Antibody Fv variants against a bacterial cytoplasmic protein

The target is a bacterial cytoplasmic protein: MSQHWFEVKSNEGIVEVMLGWDTPLQWYHMCIDFSIHSSEDPLYTNLAEPDPYSVTLEYLQSVLERFEITDIEIKPGTTGLYEELLKDKQLNR

The starting Fv, numbered sequentially along each chain, is: VH: QVQLVQSGAEVKKPGASVKVSCKASGYNFLYYGMHWVRQAPGQGLEWMGYILPVVSVAKYNEKFKGKATMTSDTSASTAYMELSSLRSDDTAVYYCARDFMLYGMFPYWGQGTTVTVSS VL: DIVMTQSPSTLSASVGDRVTITCKASQSVDKNRAWYQQKPGKAPKLLISDVLGYKSGVPSRFSGSGSGTEFTLTISSLQPDDFATYFCQQFYSDPYTFGQGTKLEIK

In silico complex, binder last:
């Protein structure tokens, strides 16, 4: 499965964003949490979505916007992250 | 506090089956995978696979396909592993372990369930 | 399958010693690796992972370092509570695999 890691500013402070294509489960995954692991649940996980299989890159961009994360963007022709994620799915990696 | 509490030790004869339970508390059961790891007497650790409760999908180490069946009951926050057609070399301690945010590393483990298969 | 080979298999040491346990992967596992401690009759305990810098609840004397193919667990000054068996793990690719273990014994 692919993994793209970013430490970014958000409306919750400094967070880690991890996202990519999950090869065993055949969906995009994303997790947003503080840098320090604890027993607490993450700020965001795609596993909390009612239907994780329906999650699109455009929806994941809307989640980044909800957290006011601007240092990365899941948009065509911007940071290249959108194109890498499409490539990850296309190559199943 | 995250807690994983497993069912008690089992003694079985060859050919029987056993179902081990792992009751979770202290976290959202749907947000994590529940993995199973075995340890034969005097041996190392062997990853068997996981159940993902949110979609009720299990993925198995190929070595254990057909031997193990992993399920969950979301309303009870409980994961299960059933071992079929038990043989003496299935004698081991079986652990449940919660992953970390879809990573296959395990910050939380059950206490283990000893399964003994003897004639 | 990615083979994880630990060395040494058994290590005898005294309280206060500095010890190093090495894990070699048969191919790169990037940062998707962890170290566990296990005492007799107990479940393994996660000590360190390079993912998210995880080492919560671990005494500062425990440290990890290395590359995607060769990495180490170091205990800078052994304490009585540190005598146990240690396992490395990769979670880079399915199936996830553990090293064979290193038993750390009192000299």
């Amino acid at each position: 499965m692919s993994q793209h890691w970013f430490e970014v500013k958000s409306n919750e402070g400094i967070v880690e964003v991890m996202l990519g294509w999950d090869t065993p489960l055949q969906w995009y995954h994303m997790c947003i949490d503080f840098s320090i692991h604890s027993s607490e649940d993450p700020l965001y996980t795609n596993l909390a979505e009612p239907d994780p299989y329906s999650v699109t890159l455009e929806y994941l961009q809307s989640v980044l916007e909800r957290f006011e994360i601007t240092d990365i963007e899941i948009k065509p022709g911007t940071t290249g992250l959108y194109e890498e994620l499409l490539k990850d799915k296309q190559l199943n990696r | 506090q995250v807690q994983l509490v497993q069912s008690g030790a089992e003694v079985k004869k060859p050919g029987a089956s056993v179902k081990v339970s792992c009751k979770a508390s202290g976290y959202n059961f749907l947000y994590y995978g529940m993995h199973w790891v075995r340890q034969a007497p005097g041996q190392g650790l062997e990853w068997m696979g996981y159940i993902l409760p949110v979609v009720s999908v299990a993925k198995y180490n190929e070595k254990f396909k057909g031997k193990a069946t992993m399920t969950s009951d979301t309303s009870a926050s409980t994961a299960y592993m059933e071992l079929s057609s038990l043989r003496s070399d299935d004698t081991a301690v079986y652990y449940c372990a919660r992953d970390f945010m879809l990573y296959g590393m395990f910050p939380y483990w059950g206490q283990g369930t000893t399964v003994t298969v003897s004639s | 399958d990615i083979v994880m080979t630990q060395s040494p298999s058994t290590l005898s040491a005294s309280v206060g010693d500095r010890v190093t346990i090495t894990c070699k992967a048969s191919q790169s596992v990037d940062k998707n690796r962890a170290w566990y401690q296990q005492k007799p009759g107990k479940a393994p305990k996660l000590l360190i992972s390079d993912v998210l810098g995880y080492k919560s609840g671990v005494p500062s004397r425990f440290s990890g370092s290395g590359s995607g193919t060769e990495f180490t667990l170091t205990i800078s000054s052994l304490q009585p509570d540190d005598f146990a068996t240690y396992f490395c793990q990769q979670f880079y690719s399915d199936p996830y695999t553990f090293g064979q273990g290193t038993k750390l014994e009192i000299k």

All structures and binding outcomes described here are computed rather than measured.

Step 1. Under heavy-chain V54I in CDR-H2 and light-chain L52D in CDR-L2, predicted binding is worse than for the starting design. Heavy-chain V54 only grazes target L47, while light-chain L52 lies against target W5 and E16. The variant has no reliable pose, but aspartate plausibly takes a hydrophobic partner from the tryptophan and repels the glutamate. The starting design remains the current lead, on which the next step builds.

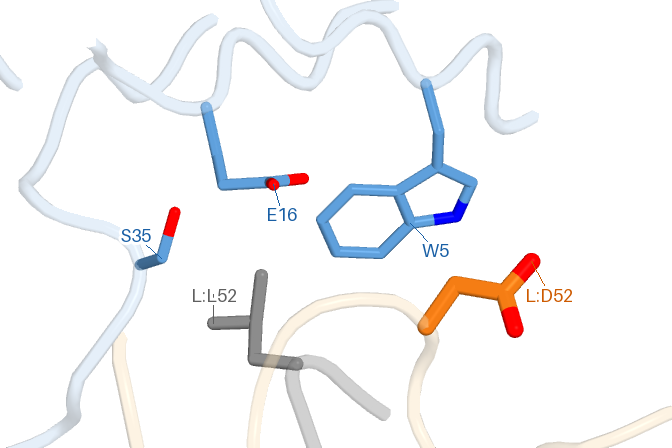
Light-chain L52D laid onto the earlier design's pose, with the old side chain gray, the new one orange and target W5, E16 and S35 blue. Here and below, any dashes link polar atoms that lie close in one sampled model; only those that persist from model to model count as bonds in the text.

Step 2. Following heavy-chain N28Y and Y108H and light-chain L52N, the target is predicted to be bound less well than by the current lead. Beforehand, heavy-chain N28 in CDR-H1 brushes target D41, and heavy-chain Y108 in CDR-H3 rests on target S39. The new contacts cannot be modelled with confidence. A polar replacement for the leucine beside target W5 is again a suspect, though either heavy-chain edit could contribute.

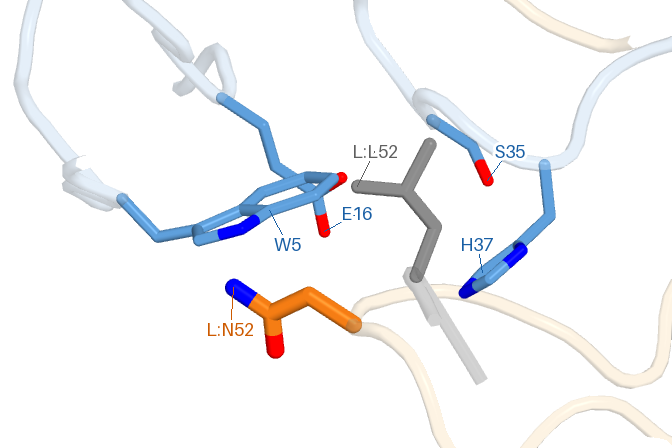
Light-chain L52N with target W5, E16, S35 and H37.

Step 3. The predicted effect of heavy-chain N28T and Y31I, both in CDR-H1, is positive. Heavy-chain T28 turns a glancing contact with target D41 into a hydrogen bond, as suits a hydroxyl near a carboxylate. Heavy-chain Y31 lies across target D41, T45 and A48, whereas isoleucine meets T45 and L47. The hydrogen bond is an attractive explanation, but the edits are not tested apart. Both enter the current lead.

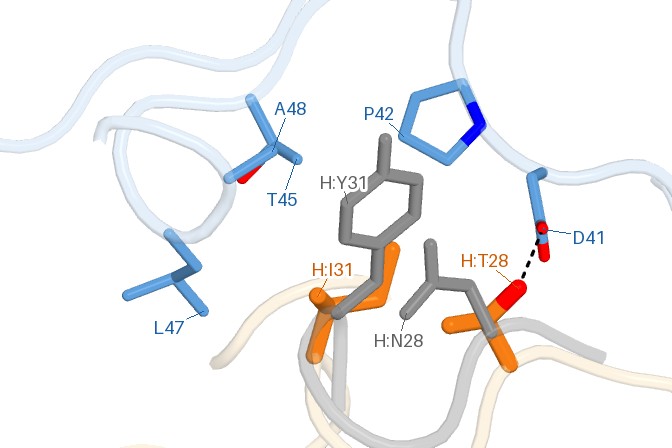
Heavy-chain Y31I and N28T with target D41, P42, T45, L47 and A48.

Step 4. Under heavy-chain I31V and light-chain Y92L, binding is computed to be worse. Valine is a carbon shorter than isoleucine and may reach target T45 and L47 less well. Light-chain Y92, in CDR-L3, has no persistent target contact, so any cost there would probably be indirect. There is no trustworthy pose to check either idea against, and both edits are dropped.

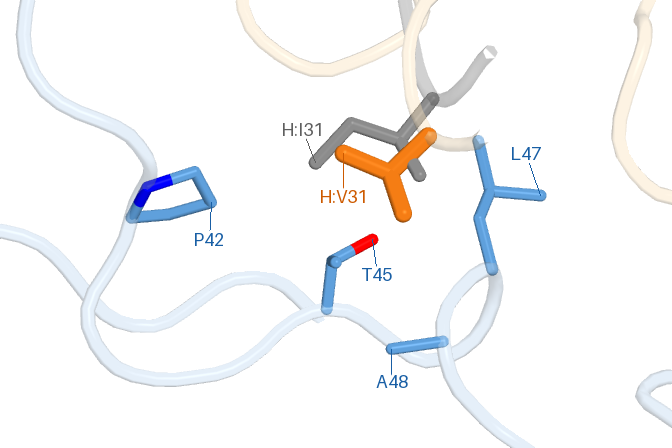
Heavy-chain I31V with target P42, T45, L47 and A48.

Step 5. Following heavy-chain Y50P and light-chain S56D and Y96V, binding is expected to be weaker than for the current lead. Heavy-chain position 50 loses its faint contact with target P24 and L25, light-chain D56 just reaches target H37, and light-chain position 96 stays out of steady contact. Heavy-chain M101 even gains target W5, so the contacts explain little. Proline may distort the backbone at the start of CDR-H2.

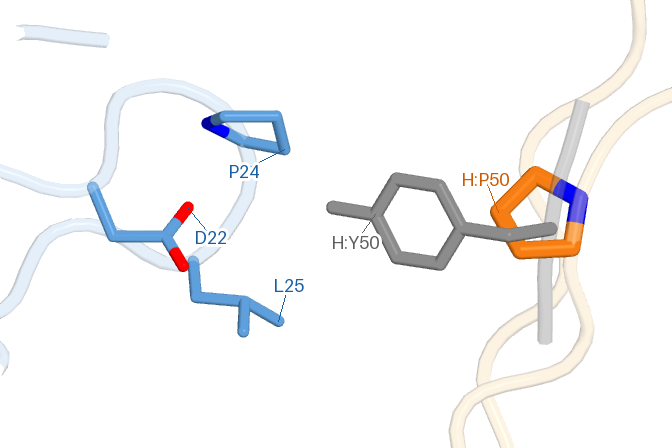
Heavy-chain Y50P with target D22, P24 and L25.

Step 6. The modelled effect of heavy-chain R98L and Y103W, both in CDR-H3, is strongly negative. Heavy-chain Y103 sits against target W5 and M18, where a larger indole may not fit. Heavy-chain R98 makes no lasting target contact, although an arginine at the base of this loop often supports its shape. The variant cannot be placed reliably, and neither edit is kept.

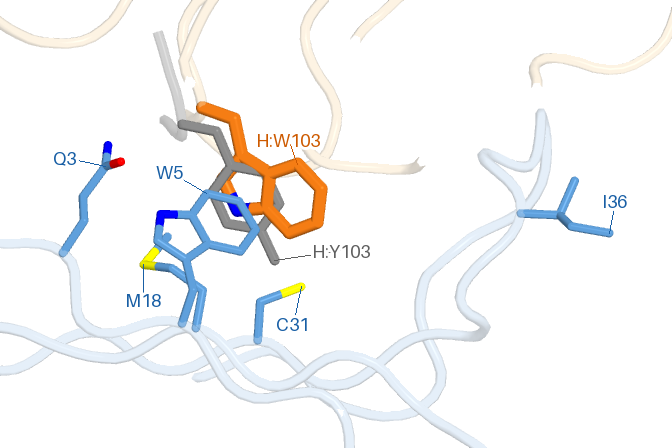
Heavy-chain Y103W with target Q3, W5, M18, C31 and I36.

Step 7. Under heavy-chain T28I and light-chain N32T, predicted binding is worse. Heavy-chain I28 still touches target D41, but it has no hydroxyl and the hydrogen bond disappears. In CDR-L1, light-chain T32 sits more closely against target Q3 than the asparagine does. That closer fit apparently does not make up for leaving a carboxylate beside a hydrocarbon, and the current lead stands.

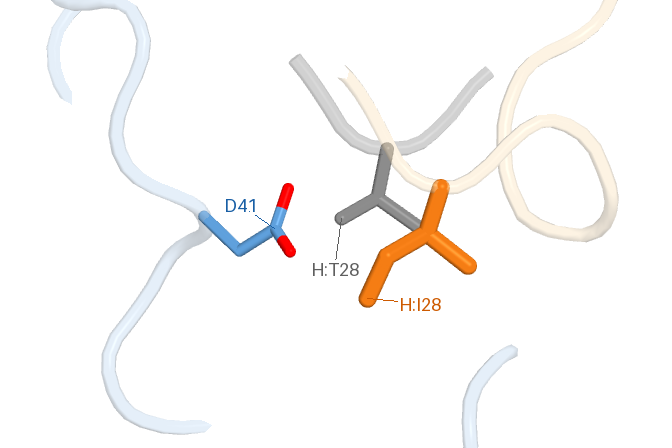
Heavy-chain T28I with target D41.

Step 8. Following heavy-chain I31Y and V54A and light-chain V51I, the target is predicted to be bound better than by the current lead. The restored tyrosine again spans target D41, T45 and A48. Heavy-chain A54 settles against target L47, which valine only skims, perhaps because a smaller side chain lets CDR-H2 approach. Light-chain I51 reaches target W5, where valine has no steady hold in the preceding model. Heavy-chain F100 loses target I36, but the combined hydrophobic gains seem to outweigh that. All three edits are carried forward.

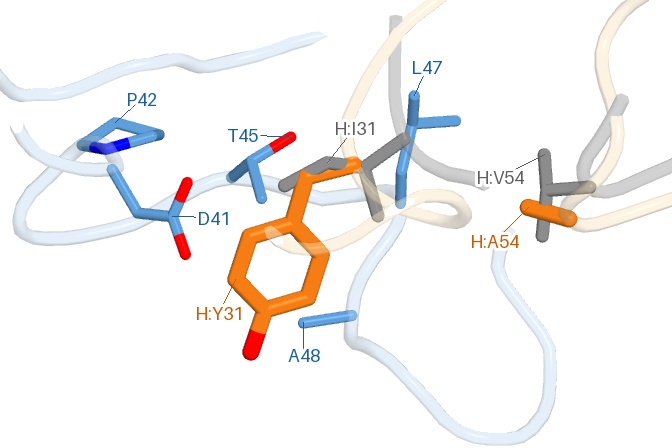
Heavy-chain I31Y and V54A with target D41, P42, T45, L47 and A48.

Step 9. The computed effect of heavy-chain Y27R and Y32S and light-chain L52I is strongly negative. Heavy-chain Y32 hydrogen-bonds to target D41 and leans on P42, and the much shorter serine does neither. Heavy-chain R27, like the tyrosine it replaces, only brushes this target loop. Light-chain I52 meets target I36 instead of W5 and E16, and heavy-chain A54 gives way to Y31 on target L47. The whole pose shifts, which makes the loss hard to assign. None of the edits is kept.

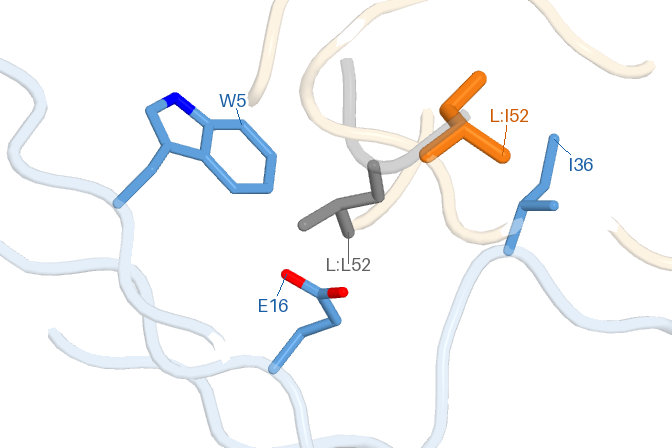
Light-chain L52I with target W5, E16 and I36.

Step 10. Under heavy-chain L30F and light-chain Y54K, binding is predicted to be far worse. Heavy-chain position 30 remains peripheral, grazing target L47 and now A48. CDR-L2 changes more: lysine loses the tyrosine's contact with target H37, and light-chain L52 moves onto that histidine, leaving target W5 and E16. This rearrangement is the likelier cause, despite a new contact between heavy-chain Y103 and target M1. The current lead is unchanged.

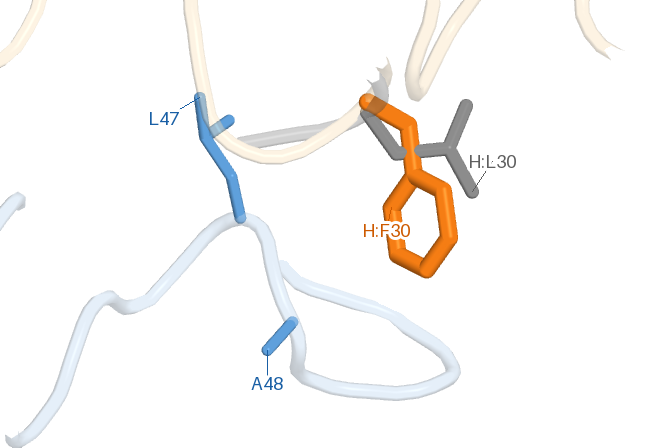
Heavy-chain L30F with target L47 and A48.

Step 11. Following heavy-chain L52W and A54L, the target is expected to be bound far less well than by the current lead. Heavy-chain L52 nestles among target L25, W27 and L47, with heavy-chain A54 also against L47. Both replacements are hydrophobic but considerably larger, so crowding of this patch is a reasonable guess. No dependable pose emerges to confirm it.

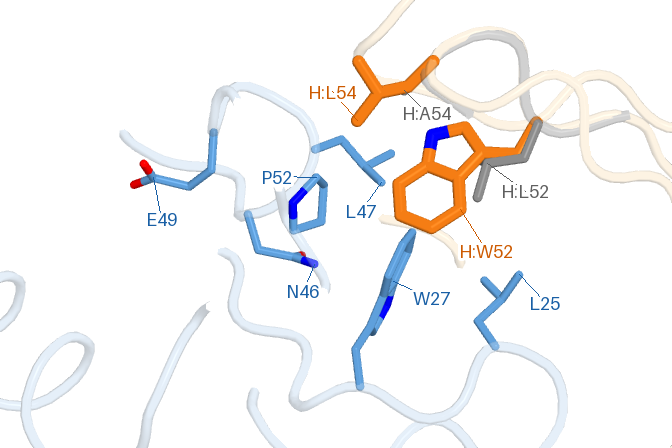
Heavy-chain L52W and A54L laid onto the earlier design's pose, with target L25, W27, N46, L47, E49 and P52.

Step 12. The effect of heavy-chain Y32T and F100L on predicted binding is negative. Threonine gives up the tyrosine's hydrogen bond to target D41 and its contact with P42, and merely grazes L47. Heavy-chain position 100 trades a faint touch on target D33 for packing against I36, and heavy-chain Y103 swaps packing on target Q3 for a backbone hydrogen bond. As with serine, a short hydroxyl side chain at heavy-chain position 32 seems to lack the necessary reach. Both edits are set aside.

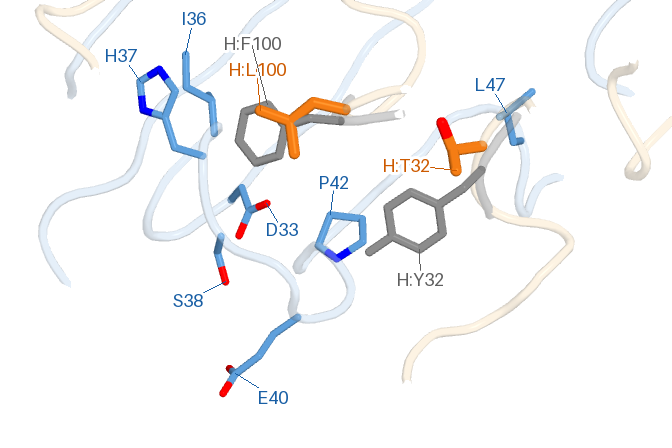
Heavy-chain Y32T and F100L with target residues including D33, I36, P42 and L47.

Step 13. Under heavy-chain L30T and Y103L, modelled binding is far better. Heavy-chain T30 skims target L47 just as leucine does. Heavy-chain L103 keeps the tyrosine's packing on target Q3, W5 and M18 but loses its hydrogen bond to W5, and heavy-chain V57 leaves target L25. These contacts do not account for so large a gain. Leucine may fit this surface more comfortably than a ring, and threonine may suit the edge of the interface. Both join the current lead.

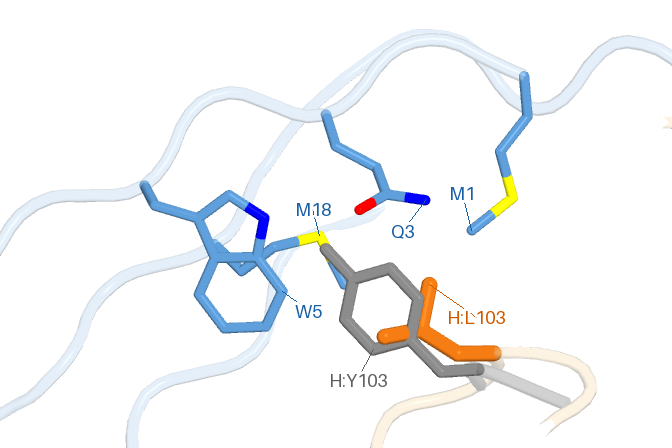
Heavy-chain Y103L with target M1, Q3, W5 and M18.

Step 14. Following heavy-chain F29I, Y32H and L103Y, binding is predicted to be weaker than for the current lead. Heavy-chain position 29 has no steady target contact either way, while heavy-chain H32 hydrogen-bonds to the backbone of target E40 instead of to D41. The returning tyrosine touches target Q3 and M18 but misses W5. Heavy-chain M101 also loses target W5 and M18 while gaining D33, which suggests that the ring disturbs neighbouring CDR-H3 packing.

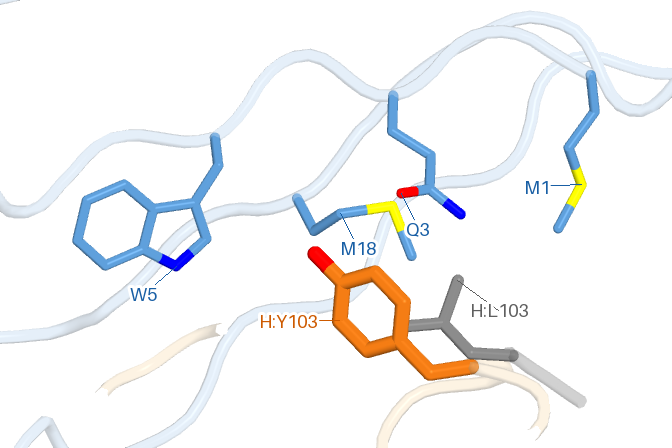
Heavy-chain L103Y with target M1, Q3, W5 and M18.

Step 15. The expected effect of heavy-chain T28N, Y31F and K59Y on binding is negative. Heavy-chain N28 keeps the backbone hydrogen bond to target D41 but loses the one from threonine's side chain. Heavy-chain F31 preserves the tyrosine's packing on target D41, P42, T45 and A48. In CDR-H2, heavy-chain Y59 still touches target P24, but lacks the lysine's hydrogen bond to that residue's backbone and its contact with L25. The lost hydrogen bonds are the most plausible cost, and the edits are dropped.

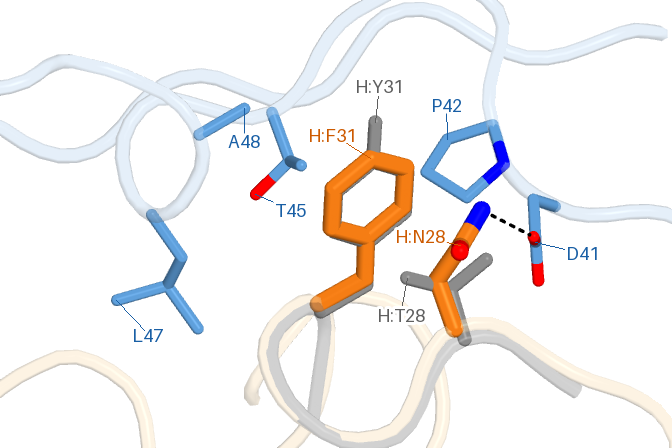
Heavy-chain Y31F and T28N with target D41, P42, T45, L47 and A48.

Step 16. Under heavy-chain L52F and F100N and light-chain L52W, computed binding is far worse. Heavy-chain F52 holds target L25 and W27 but loses L47, and heavy-chain N100 gives up the phenylalanine's contact with target H37. Light-chain W52 keeps target W5 and exchanges H37 for M18, while heavy-chain M101 loses both W5 and M18. The bulky indole may be displacing that methionine. The current lead stays as it is.

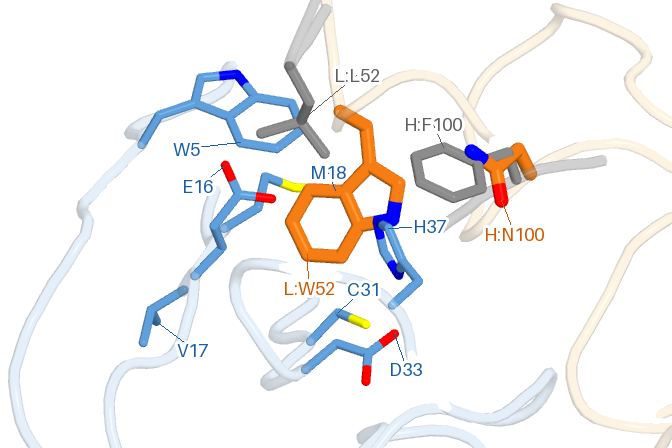
Light-chain L52W and heavy-chain F100N with target residues including W5, M18 and H37.

Step 17. Following heavy-chain V55I and L103Y, the target is predicted to be bound far less well than by the current lead. Heavy-chain I55 keeps target W27 but moves from P52 to Y53, and heavy-chain Y103 retains only target M18, losing Q3 and W5. The disturbance spreads, with heavy-chain Y32, A54 and M101 parting from target D41, L47 and W5 respectively, although light-chain Y54 gains target I36. Added bulk in both loops may keep the Fv from seating fully.

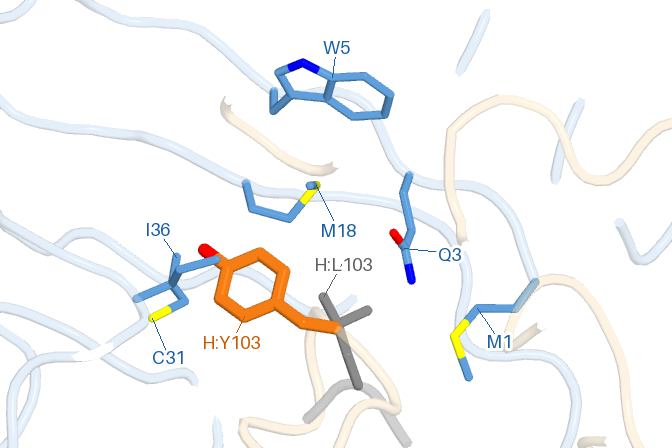
Heavy-chain L103Y with target M1, Q3, W5, M18, C31 and I36.

The best design of the series is that of step 13, which has a confidently modelled interface and is predicted to bind far better than the start. It carries heavy-chain N28T, L30T, V54A and Y103L and light-chain V51I: VH: QVQLVQSGAEVKKPGASVKVSCKASGYTFTYYGMHWVRQAPGQGLEWMGYILPAVSVAKYNEKFKGKATMTSDTSASTAYMELSSLRSDDTAVYYCARDFMLLGMFPYWGQGTTVTVSS VL: DIVMTQSPSTLSASVGDRVTITCKASQSVDKNRAWYQQKPGKAPKLLISDILGYKSGVPSRFSGSGSGTEFTLTISSLQPDDFATYFCQQFYSDPYTFGQGTKLEIK

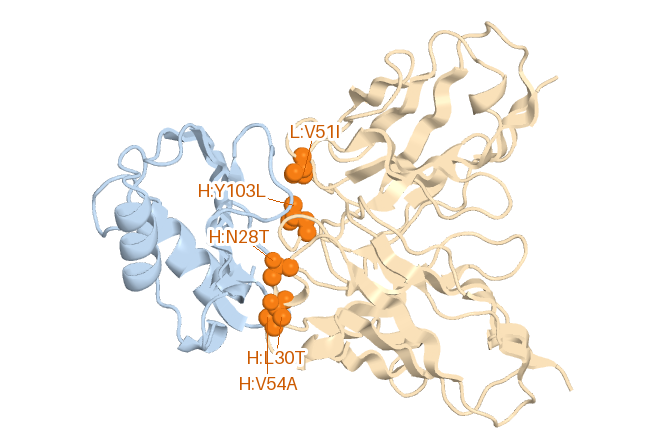
The whole final complex, with the target pale blue, the binder pale orange and side chains that differ from the start as orange spheres.

Because every step combines edits, preferences at single positions are inferences. Around target D41, the predictions favor hydrogen-bond donors of suitable reach, namely heavy-chain T28 and Y32, with the aromatic ring of heavy-chain Y31 lying across target D41, P42, T45 and A48. Further polar anchors come from heavy-chain K59 to the backbone of target P24 and from light-chain N32 to target Q3.

On the hydrophobic patches, the predictions favor nonpolar side chains of small or moderate size. Heavy-chain L52, A54 and V55 cover the patch formed by target L25, W27 and L47, helped by heavy-chain L102. Heavy-chain M101 and L103 meet target W5 and M18, with light-chain I51 and L52 also against W5, while heavy-chain F100 rests on target H37. The predictions argue against enlarging heavy-chain residues 52, 54, 55 or 103, replacing light-chain L52 or Y54, introducing proline at heavy-chain position 50, or giving up the hydrogen bonds to target D41.